Student: The target is a bacterial nitrogenase-associated protein.

Target sequence: MEVIIYVKPECKNNKKQVEMLQSKNHSVTEKNIFEEEWTKEKLRPFFQNQPLEKWHNPYAPRVKSGEISPKNWDEDQVLAEMIQDNYLIRRPLLQAGDRQDCGFDSDLALELMASADVDEVLVCHQAGKVCD

Starting nanobody sequence: QVQLAETGGGLVQPGGARTLSCAASESISRMSILGWYRQAPGKPRELVAEIIGQRRLNYGDSLKGRFTISRDNAANTVNLQMNNLAPEDTALYYCNAISATGYDVGEYWGQGTQVTVSS

Predicted complex (target, then binder):
């Protein structure tokens, strides 16, 4: 199926993640996370299935240096800060059909890499066909 | 790098049972997907069983009930119990692991262990 993945350019792990998705016969579109015009409305669906503490990237430079401490931010502040500093966005962001998630350890990533006919199930949901 | 080594293959009589074991060089508790595949002569490699995340199990068509995958985190092994074996189960059986995060991101395969069911 078609998968959109938002990545940091030249990241070795993201490249391997793309290759794994392609090896499972997904059509992968890579997007540069730093070149997107992010809004809170565009970001929020990628995180809604994750606890708030997992929304930000703990390895972002300003977090590692101690300049900022996201652990006390509410949802609105986390999203606002991600728009201002895209390094704060936890990578990769994934979209497949109407599903969105963050992290390659997410449920969406696991389903896309599983050997079961995930593509057929997702295609049926996306195409509006009954999969009975 | 993750290295996988299968054991437990060999000759077995029809109706027999066998357990395959896969030892990993890295902790299997960190792997996103653990699985067993097989390839019979002249056929494509096919799923036998997999553990998705921590608890979700998936089996190849018509193998559920005869074959059981399990993980032993203490022994750091992934095991495949095979029951009621038939000649059509003759294949090279491969261990598979997917690491989604960390320094060892990738899909890893063992060398395979041959199971041969006599006619």
């Amino acid at each position: 199926m078609e998968v959109i993945i938002y990545v940091k350019p030249e990241c070795k792990n993201n490249k391997k993640q793309v290759e794994m998705l392609q090896s499972k016969n997904h059509s992968v579109t890579e997007k540069n996370i730093f070149e997107e015009e992010w809004t809170k409305e565009k970001l929020r669906p990628f995180f809604q299935n994750q606890p708030l503490e997992k929304w930000h990237n703990p390895y972002a430079p300003r977090v590692k240096s101690g300049e900022i401490s996201p652990k006390n931010w509410d949802e609105d502040q986390v999203l606002a800060e991600m728009i201002q500093d895209n390094y704060l966005i936890r990578r990769p962001l994934l979209q497949a059909g109407d599903r969105q998630d963050c992290g390659f350890d997410s449920d969406l990533a696991l389903e896309l890499m599983a050997s079961a006919d995930v593509d057929e199930v997702l295609v049926c949901h996306q195409a509006g066909k009954v999969c009975d | 790098q993750v290295q996988l080594a299968e054991t437990g293959g060999g000759l077995v009589q029809p109706g027999g049972a066998r357990t395959l074991s896969c030892a990993a060089s890295e902790s299997i508790s960190r792997m996103s997907i653990l699985g067993w595949y097989r390839q019979a002569p002249g056929k494509p490699r096919e799923l036998v069983a997999e553990i998705i995340g921590q608890r979700r199990l998936n089996y190849g068509d018509s193998l559920k009930g005869r074959f059981t995958i399990s993980r032993d985190n203490a022994a750091n092994t992934v095991n495949l119990q095979m029951n009621n074996l038939a000649p059509e189960d003759t294949a090279l059986y491969y261990c598979n692991a997917i690491s989604a995060t960390g320094y060892d991101v990738g899909e890893y395969w063992g060398q395979g262990t041959q199971v041969t069911v006599s006619s």

All structures and binding effects here are computed predictions, not laboratory measurements.

With each chain numbered sequentially, does E107P in the binder's CDR3 send predicted binding up, down, or leave it flat?

Tutor: Down, by a lot. E107 forms a salt bridge with target K24, and the proline variant cannot be placed reliably on the target. Losing the charge and constraining the backbone could both contribute. The starting design remains the parent sequence.

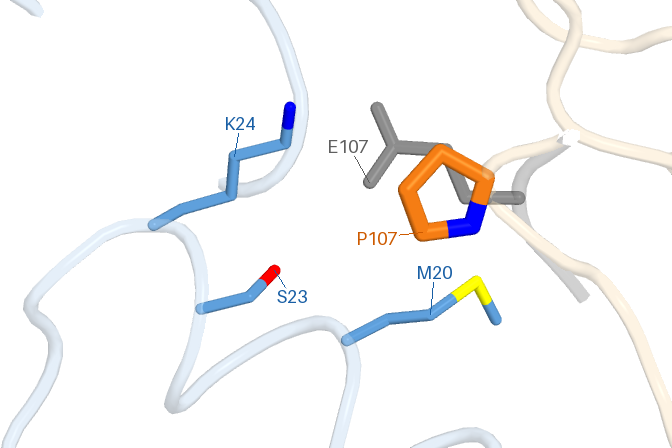
E107P is overlaid on the earlier pose near target M20, S23 and K24, with the old side chain gray, the new one orange and target residues blue. Throughout, dashed lines are the polar contacts of just the one model drawn; a bond that most other predictions lack is treated as absent in the text.

Student: Characterise the predicted binding outcome of I33E/I52L/A100P.

Tutor: Severely impaired binding. In the parent sequence, I33 in CDR1 rests against target M113 and A114, and I52 in CDR2 against A114. A100 in CDR3 touches target F104 and hydrogen-bonds through its backbone to Q17. The variant has no dependable pose. A charge facing a nonpolar patch may be costly, as may proline's missing backbone NH, but neither is tested alone.

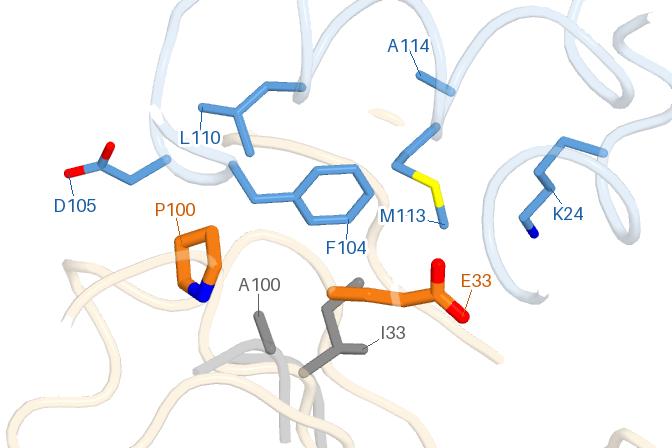
A100P and I33E are shown with target K24, F104, D105, L110, M113 and A114.

Student: Would R56Y in CDR2 help or hurt the modelled interaction?

Tutor: Hurt, badly. R56 only grazes target E111. The tyrosine reaches target V121, but the binder moves, and its residues A100, T101 and G102 lose their respective contacts with target Q17, D105 and N13. The new packing apparently cannot pay for disturbing CDR3.

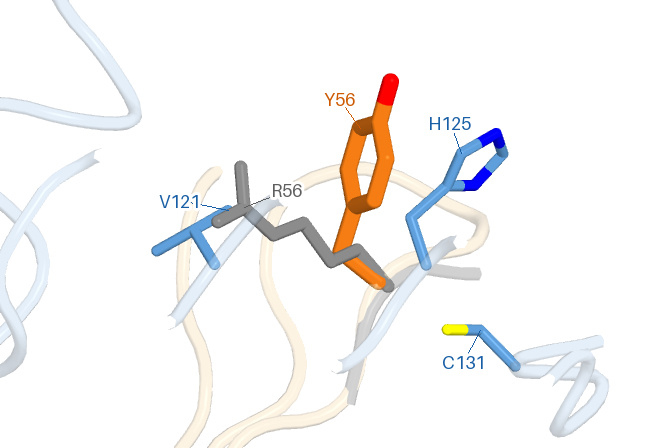
R56Y is shown with target V121, H125 and C131, with the old binder overlaid on the new pose.

Student: Is the A100Y variant predicted to bind more tightly or more loosely than the parent sequence?

Tutor: Far more loosely. The alanine fits against target F104 while its backbone bonds to Q17; with tyrosine, no convincing complex emerges. The ring is probably too bulky for this spot.

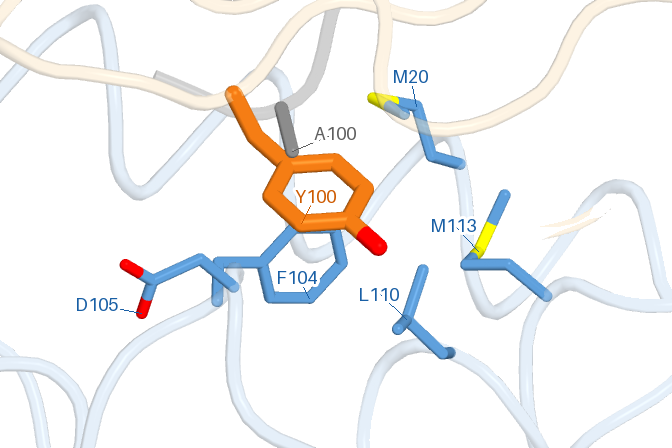
A100Y is shown among target M20, F104, D105, L110 and M113.

Student: Does E50L in CDR2 render the binder less effective in the prediction?

Tutor: No, more effective, and this variant becomes the parent sequence. E50 hydrogen-bonds to the side chain and backbone of target S115, whereas leucine lies against neighbouring A114. The binder shifts, giving up contacts made by its L47, A100 and T101. In return, binder D104 gains a salt bridge with target K16, and binder V105 meets target Q17 and M20. The benefit may owe as much to this repositioning of CDR3 as to leucine's own contact.

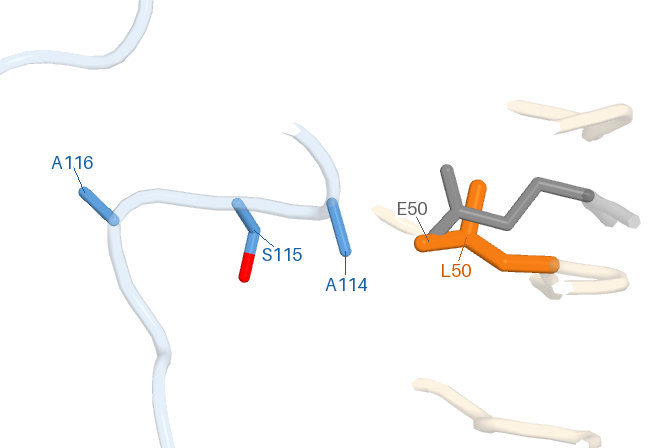
E50L is shown beside target A114, S115 and A116.

Student: Up, down, or flat: how does R56F/T101N/V105T affect predicted binding?

Tutor: Down. R56 now forms a salt bridge with target E111, while phenylalanine merely brushes H125. Binder position 101 goes from marginal contact to nothing consistent. T105 keeps valine's packing against target K16, Q17, M20 and F104 and adds a hydrogen bond to N13, but the shifted binder loses the bridge from its D104 to target K16. The lost charge pairs plausibly outweigh the gains.

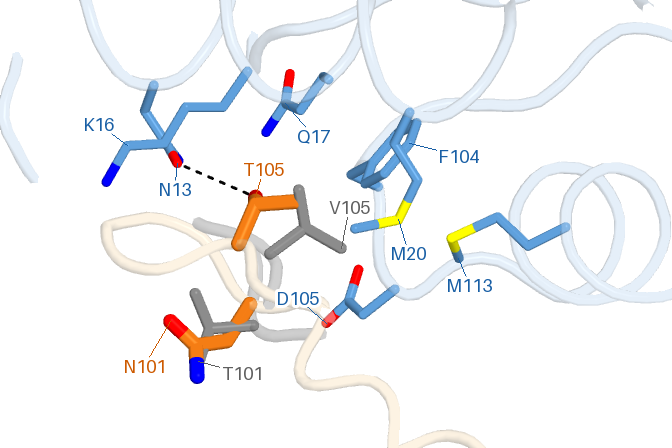
V105T and T101N are shown with target N13, K16, Q17, M20, F104, D105 and M113.

Student: Characterise the expected outcome of L50V/Y103E/G106D.

Tutor: Improved binding, so all three substitutions are carried forward. V50 keeps the contact with target A114. In CDR3, Y103 has backbone hydrogen bonds to target N13 and Q17 and leans on target Y59, whereas E103 only skims the surface. Replacing G106, which hardly reaches target M20, with aspartate adds a salt bridge to target K16. In the adjusted pose, binder V105's backbone also bonds to K16, although binder R56 loses its bridge. Stronger engagement of that lysine is a likely explanation, but no substitution is isolated.

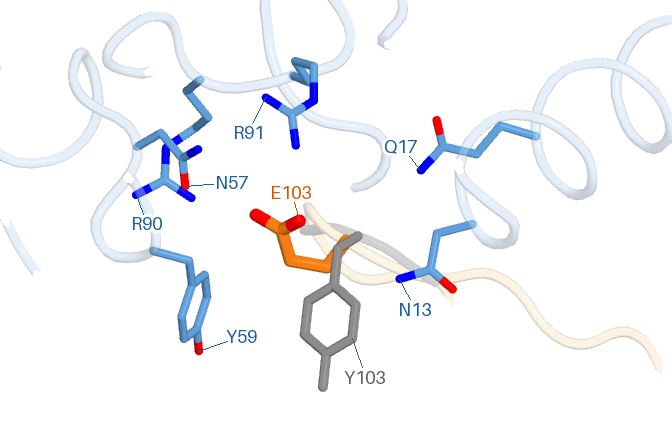
Y103E is shown with target N13, Q17, N57, Y59, R90 and R91.

Student: Would Q54P/R55D in CDR2 help or hurt the predicted interaction?

Tutor: Neither, really, and the parent sequence stays. Position 54 has no lasting target contact with either residue. R55 pairs with target E111 and touches H125; aspartate does neither. As the binder shifts, its R56 takes over the bridge to E111, which may compensate.

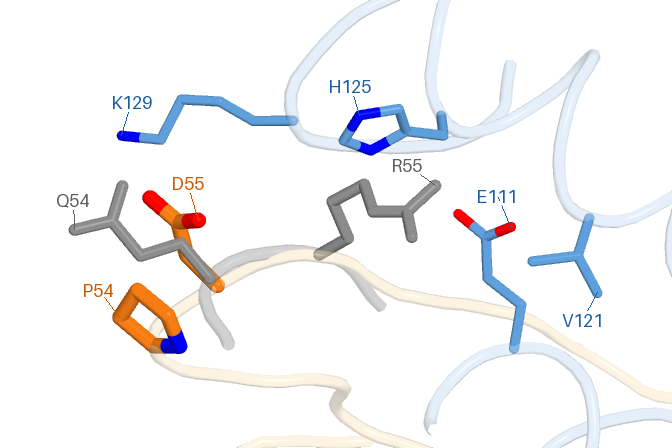
R55D and Q54P are shown with target E111, V121, H125 and K129.

Student: With R55D alone, is modelled binding tighter or looser?

Tutor: Neither; it is about the same, so the substitution is not kept. Again R55's contacts vanish and binder R56 picks up target E111, while binder V50 and L57 leave target A114 and V121. This suggests that Q54P matters little and that either arginine can supply the charge pair.

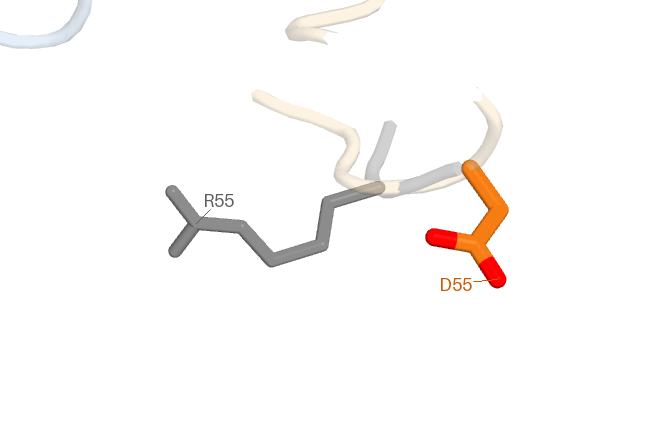
R55D is shown with the old binder overlaid on the new pose and no target residue near enough to draw.

Student: Does S32F in CDR1 make the binder less effective in the model?

Tutor: Yes, much less effective. The small serine sits against target L110, and the phenylalanine variant finds no trustworthy placement. A nonpolar neighbour might seem to invite an aromatic ring, but there may be no room for one.

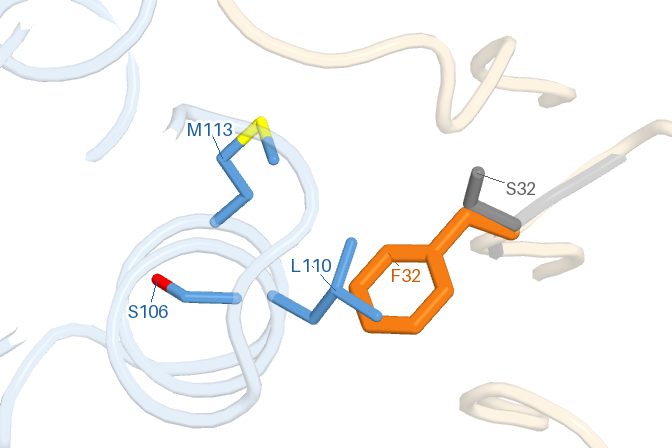
S32F is overlaid on the earlier pose near target S106, L110 and M113.

Student: Up, down, or flat: what is predicted for Y59F/A100P?

Tutor: Down. Binder Y59 in CDR2 scarcely reaches target E120, while phenylalanine settles against L122. A100's light contacts with target F104, D105, L110 and M113 fade with proline. The binder moves, and its R55 gains a backbone hydrogen bond with target C124, so the contacts do not clearly explain the decline. Proline is a suspect, since every variant replacing A100 so far fares worse.

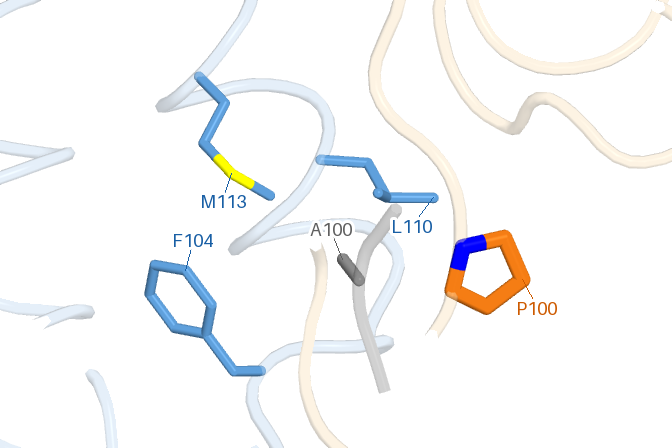
A100P is shown with target F104, L110 and M113.

Student: Characterise the computed outcome of R55Y.

Tutor: Essentially unchanged binding, and the parent sequence stands. Tyrosine trades arginine's contacts with target E111 and H125 for packing against K129 and C131. Binder R56 once more bridges to target E111, which may be why position 55 tolerates such different side chains.

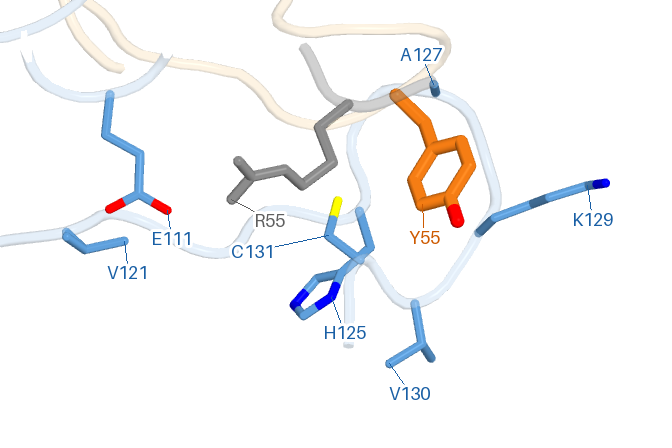
R55Y is shown with target E111, V121, H125, A127, K129, V130 and C131.

Student: Would V50E/I52V help or hurt predicted binding?

Tutor: Help, and this becomes the parent sequence. Glutamate exchanges contact with target A114 for its original hydrogen bonds to S115. The smaller V52 keeps target L110 and A114 but leaves E111. In the new pose, binder L57 bonds backbone to backbone with target V121, binder R56 bridges to E111, and binder N58 meets V118, although binder E107 loses target K24. Since replacing E50 helps in the starting design, its value seems to depend on its surroundings, perhaps including the shorter residue at 52.

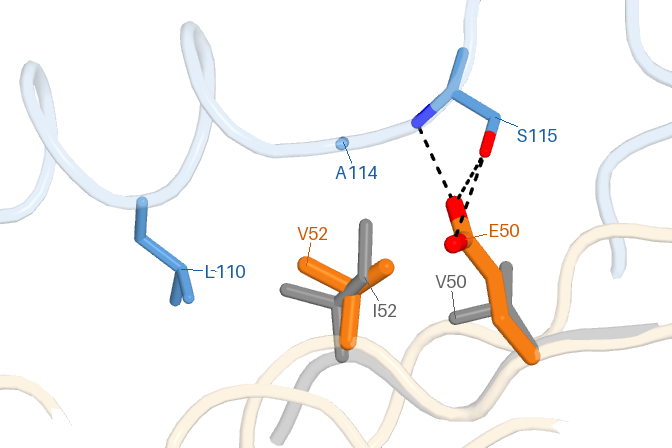
I52V and V50E are shown with target L110, A114 and S115, with the old binder overlaid on the new pose.

Student: Is I98Y/D104T in CDR3 expected to bind more tightly or more loosely?

Tutor: Much more loosely. I98 lies against target M20, while D104 touches target N13 and pairs with K16. The variant yields no reliable complex. Crowding near the methionine, loss of the salt bridge, or both could be responsible.

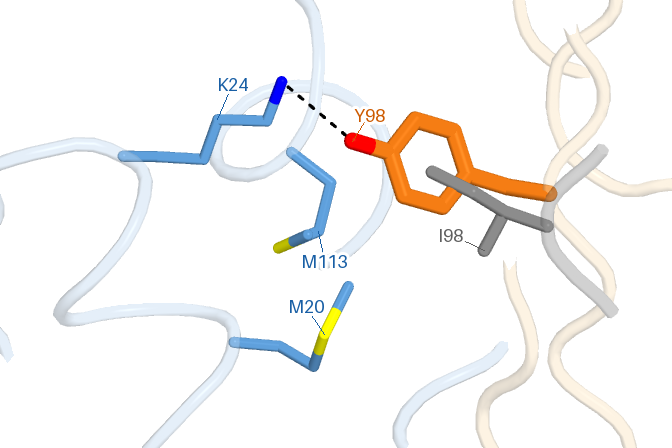
I98Y is shown with target M20, K24 and M113.

Student: Does E50L/N58V render the binder less effective in the prediction?

Tutor: Yes, less effective. Leucine again swaps the hydrogen bonds to target S115 for contact with A114, and V58 loses asparagine's contact with target V118. Binder E107 regains target K24, but binder L57 comes away from V121, backbone bond included. The same E50L that helps earlier may now disrupt a better CDR2 arrangement, though N58V could share the blame.

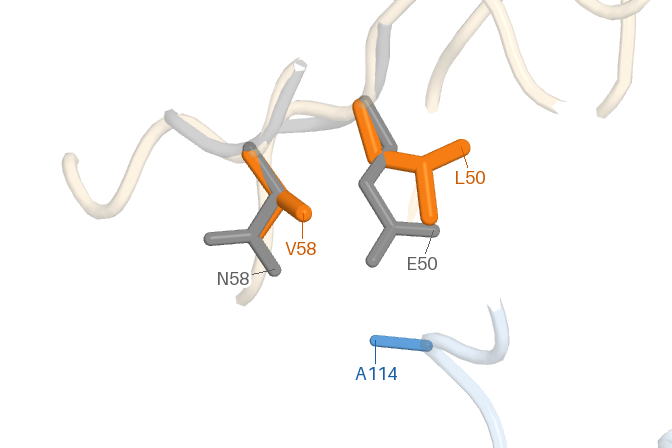
E50L and N58V are shown with target A114, with the old binder overlaid on the new pose.

Student: Up, down, or flat: where does S32T take modelled binding?

Tutor: Sharply down. S32 now only brushes target L110, yet adding a methyl group leaves the binder without a credible pose. So faint a contact does not explain this; the branched side chain might disturb the shape of CDR1.

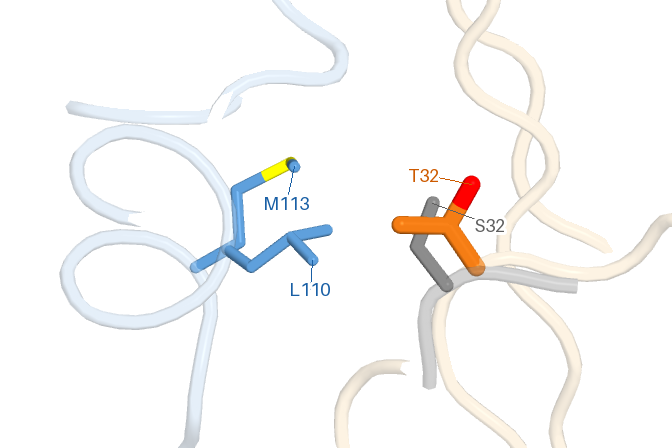
S32T is shown beside target L110 and M113.

Student: Characterise the predicted outcome of S32L/V52I/G53R.

Tutor: Greatly impaired binding. L32 reaches target D105 and L110, and I52 keeps valine's contacts. In CDR2, G53 hardly meets target L110, whereas arginine rests against it, bonds to the backbone of target D105 and bridges to D107. Meanwhile, binder L57 and A100 lose their packing with target V121 and M113. The contacts alone do not account for so large a drop, but it fits the poor showing of the other S32 replacements.

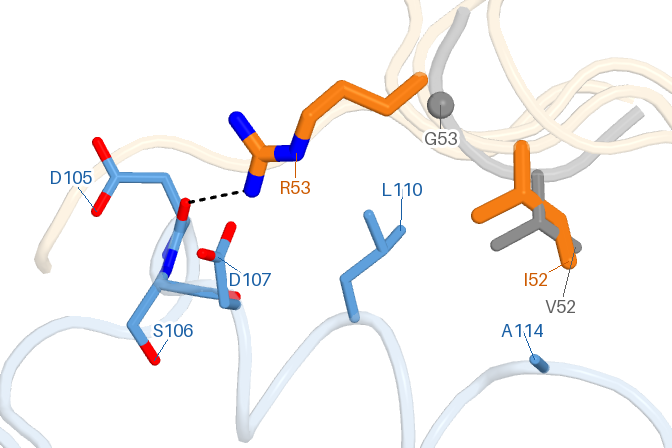
G53R and V52I are shown with target D105, S106, D107, L110 and A114.

Student: Would E50M/G53T help or hurt the computed interaction?

Tutor: Hurt, heavily. Methionine touches target A114 in place of the hydrogen bonds to S115, and T53 makes no consistent contact. The binder shifts, and its L57 and Y59 both leave target V121. This resembles the E50L/N58V variant, suggesting that E50 helps hold CDR2 in place, though losing glycine's flexibility may also matter.

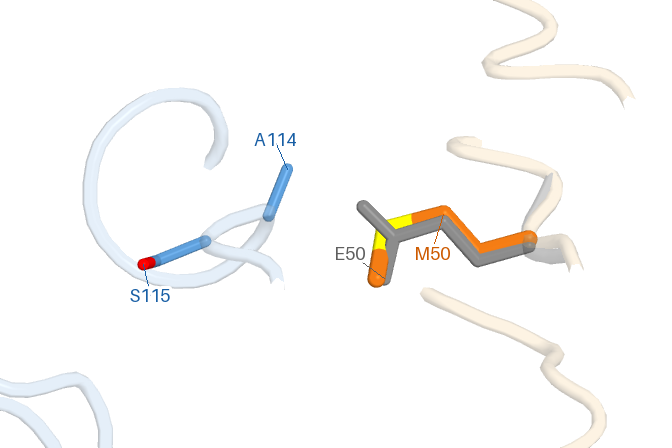
E50M is shown with target A114 and S115, with the old binder overlaid on the new pose.

Student: Which design comes out best overall?

Tutor: The one produced by V50E/I52V, which is predicted to bind far better than the start.

Its sequence is: QVQLAETGGGLVQPGGARTLSCAASESISRMSILGWYRQAPGKPRELVAEIVGQRRLNYGDSLKGRFTISRDNAANTVNLQMNNLAPEDTALYYCNAISATGEDVDEYWGQGTQVTVSS

Because position 50 returns to glutamate, the net substitutions are I52V/Y103E/G106D. Its interface is modelled with confidence.

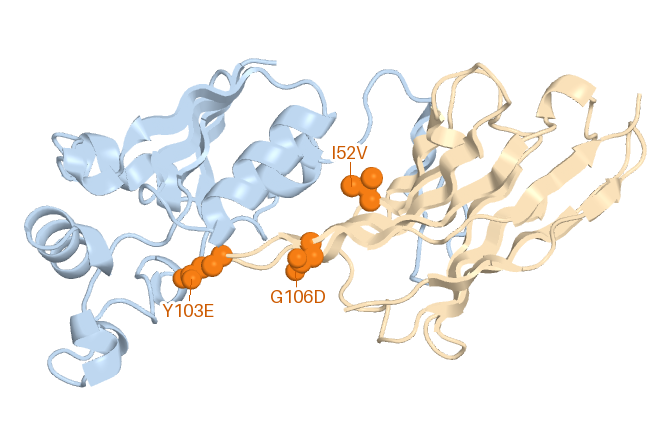
The whole final complex shows the target in pale blue, the binder in pale orange and the side chains that differ from the start as orange spheres.

Student: What does this target want from a binder?

Tutor: The predictions favor an acidic CDR3 with compact nonpolar side chains. Binder D104 and D106 both pair with target K16, while binder V105 nestles among target K16, Q17, M20 and F104. Binder I98 covers target M20, and the small A100 fits against target F104 and M113. The backbone of binder residues 101 to 103 bonds to target D105, F104, N13 and Q17, so loop shape probably matters too.

On the target's nonpolar patch of L110, M113 and A114, they favor aliphatic residues such as binder I33 and V52, with binder E50 hydrogen-bonding to target S115 alongside. Binder R55, L57 and Y59 pair their backbones with target V123, V121 and D119, and binder R56 offers a positive charge to target E111 and E120.

Binder positions 54 and 55 appear tolerant, at least in the parent sequence where they are varied. The predictions argue against enlarging S32 or A100 and against proline at 107. Less directly, they discourage proline at 100, a charge at 33, and replacing G53 or the I98 and D104 pair. Above all, they disfavor gaining a local contact at the price of pulling CDR2 or CDR3 out of position.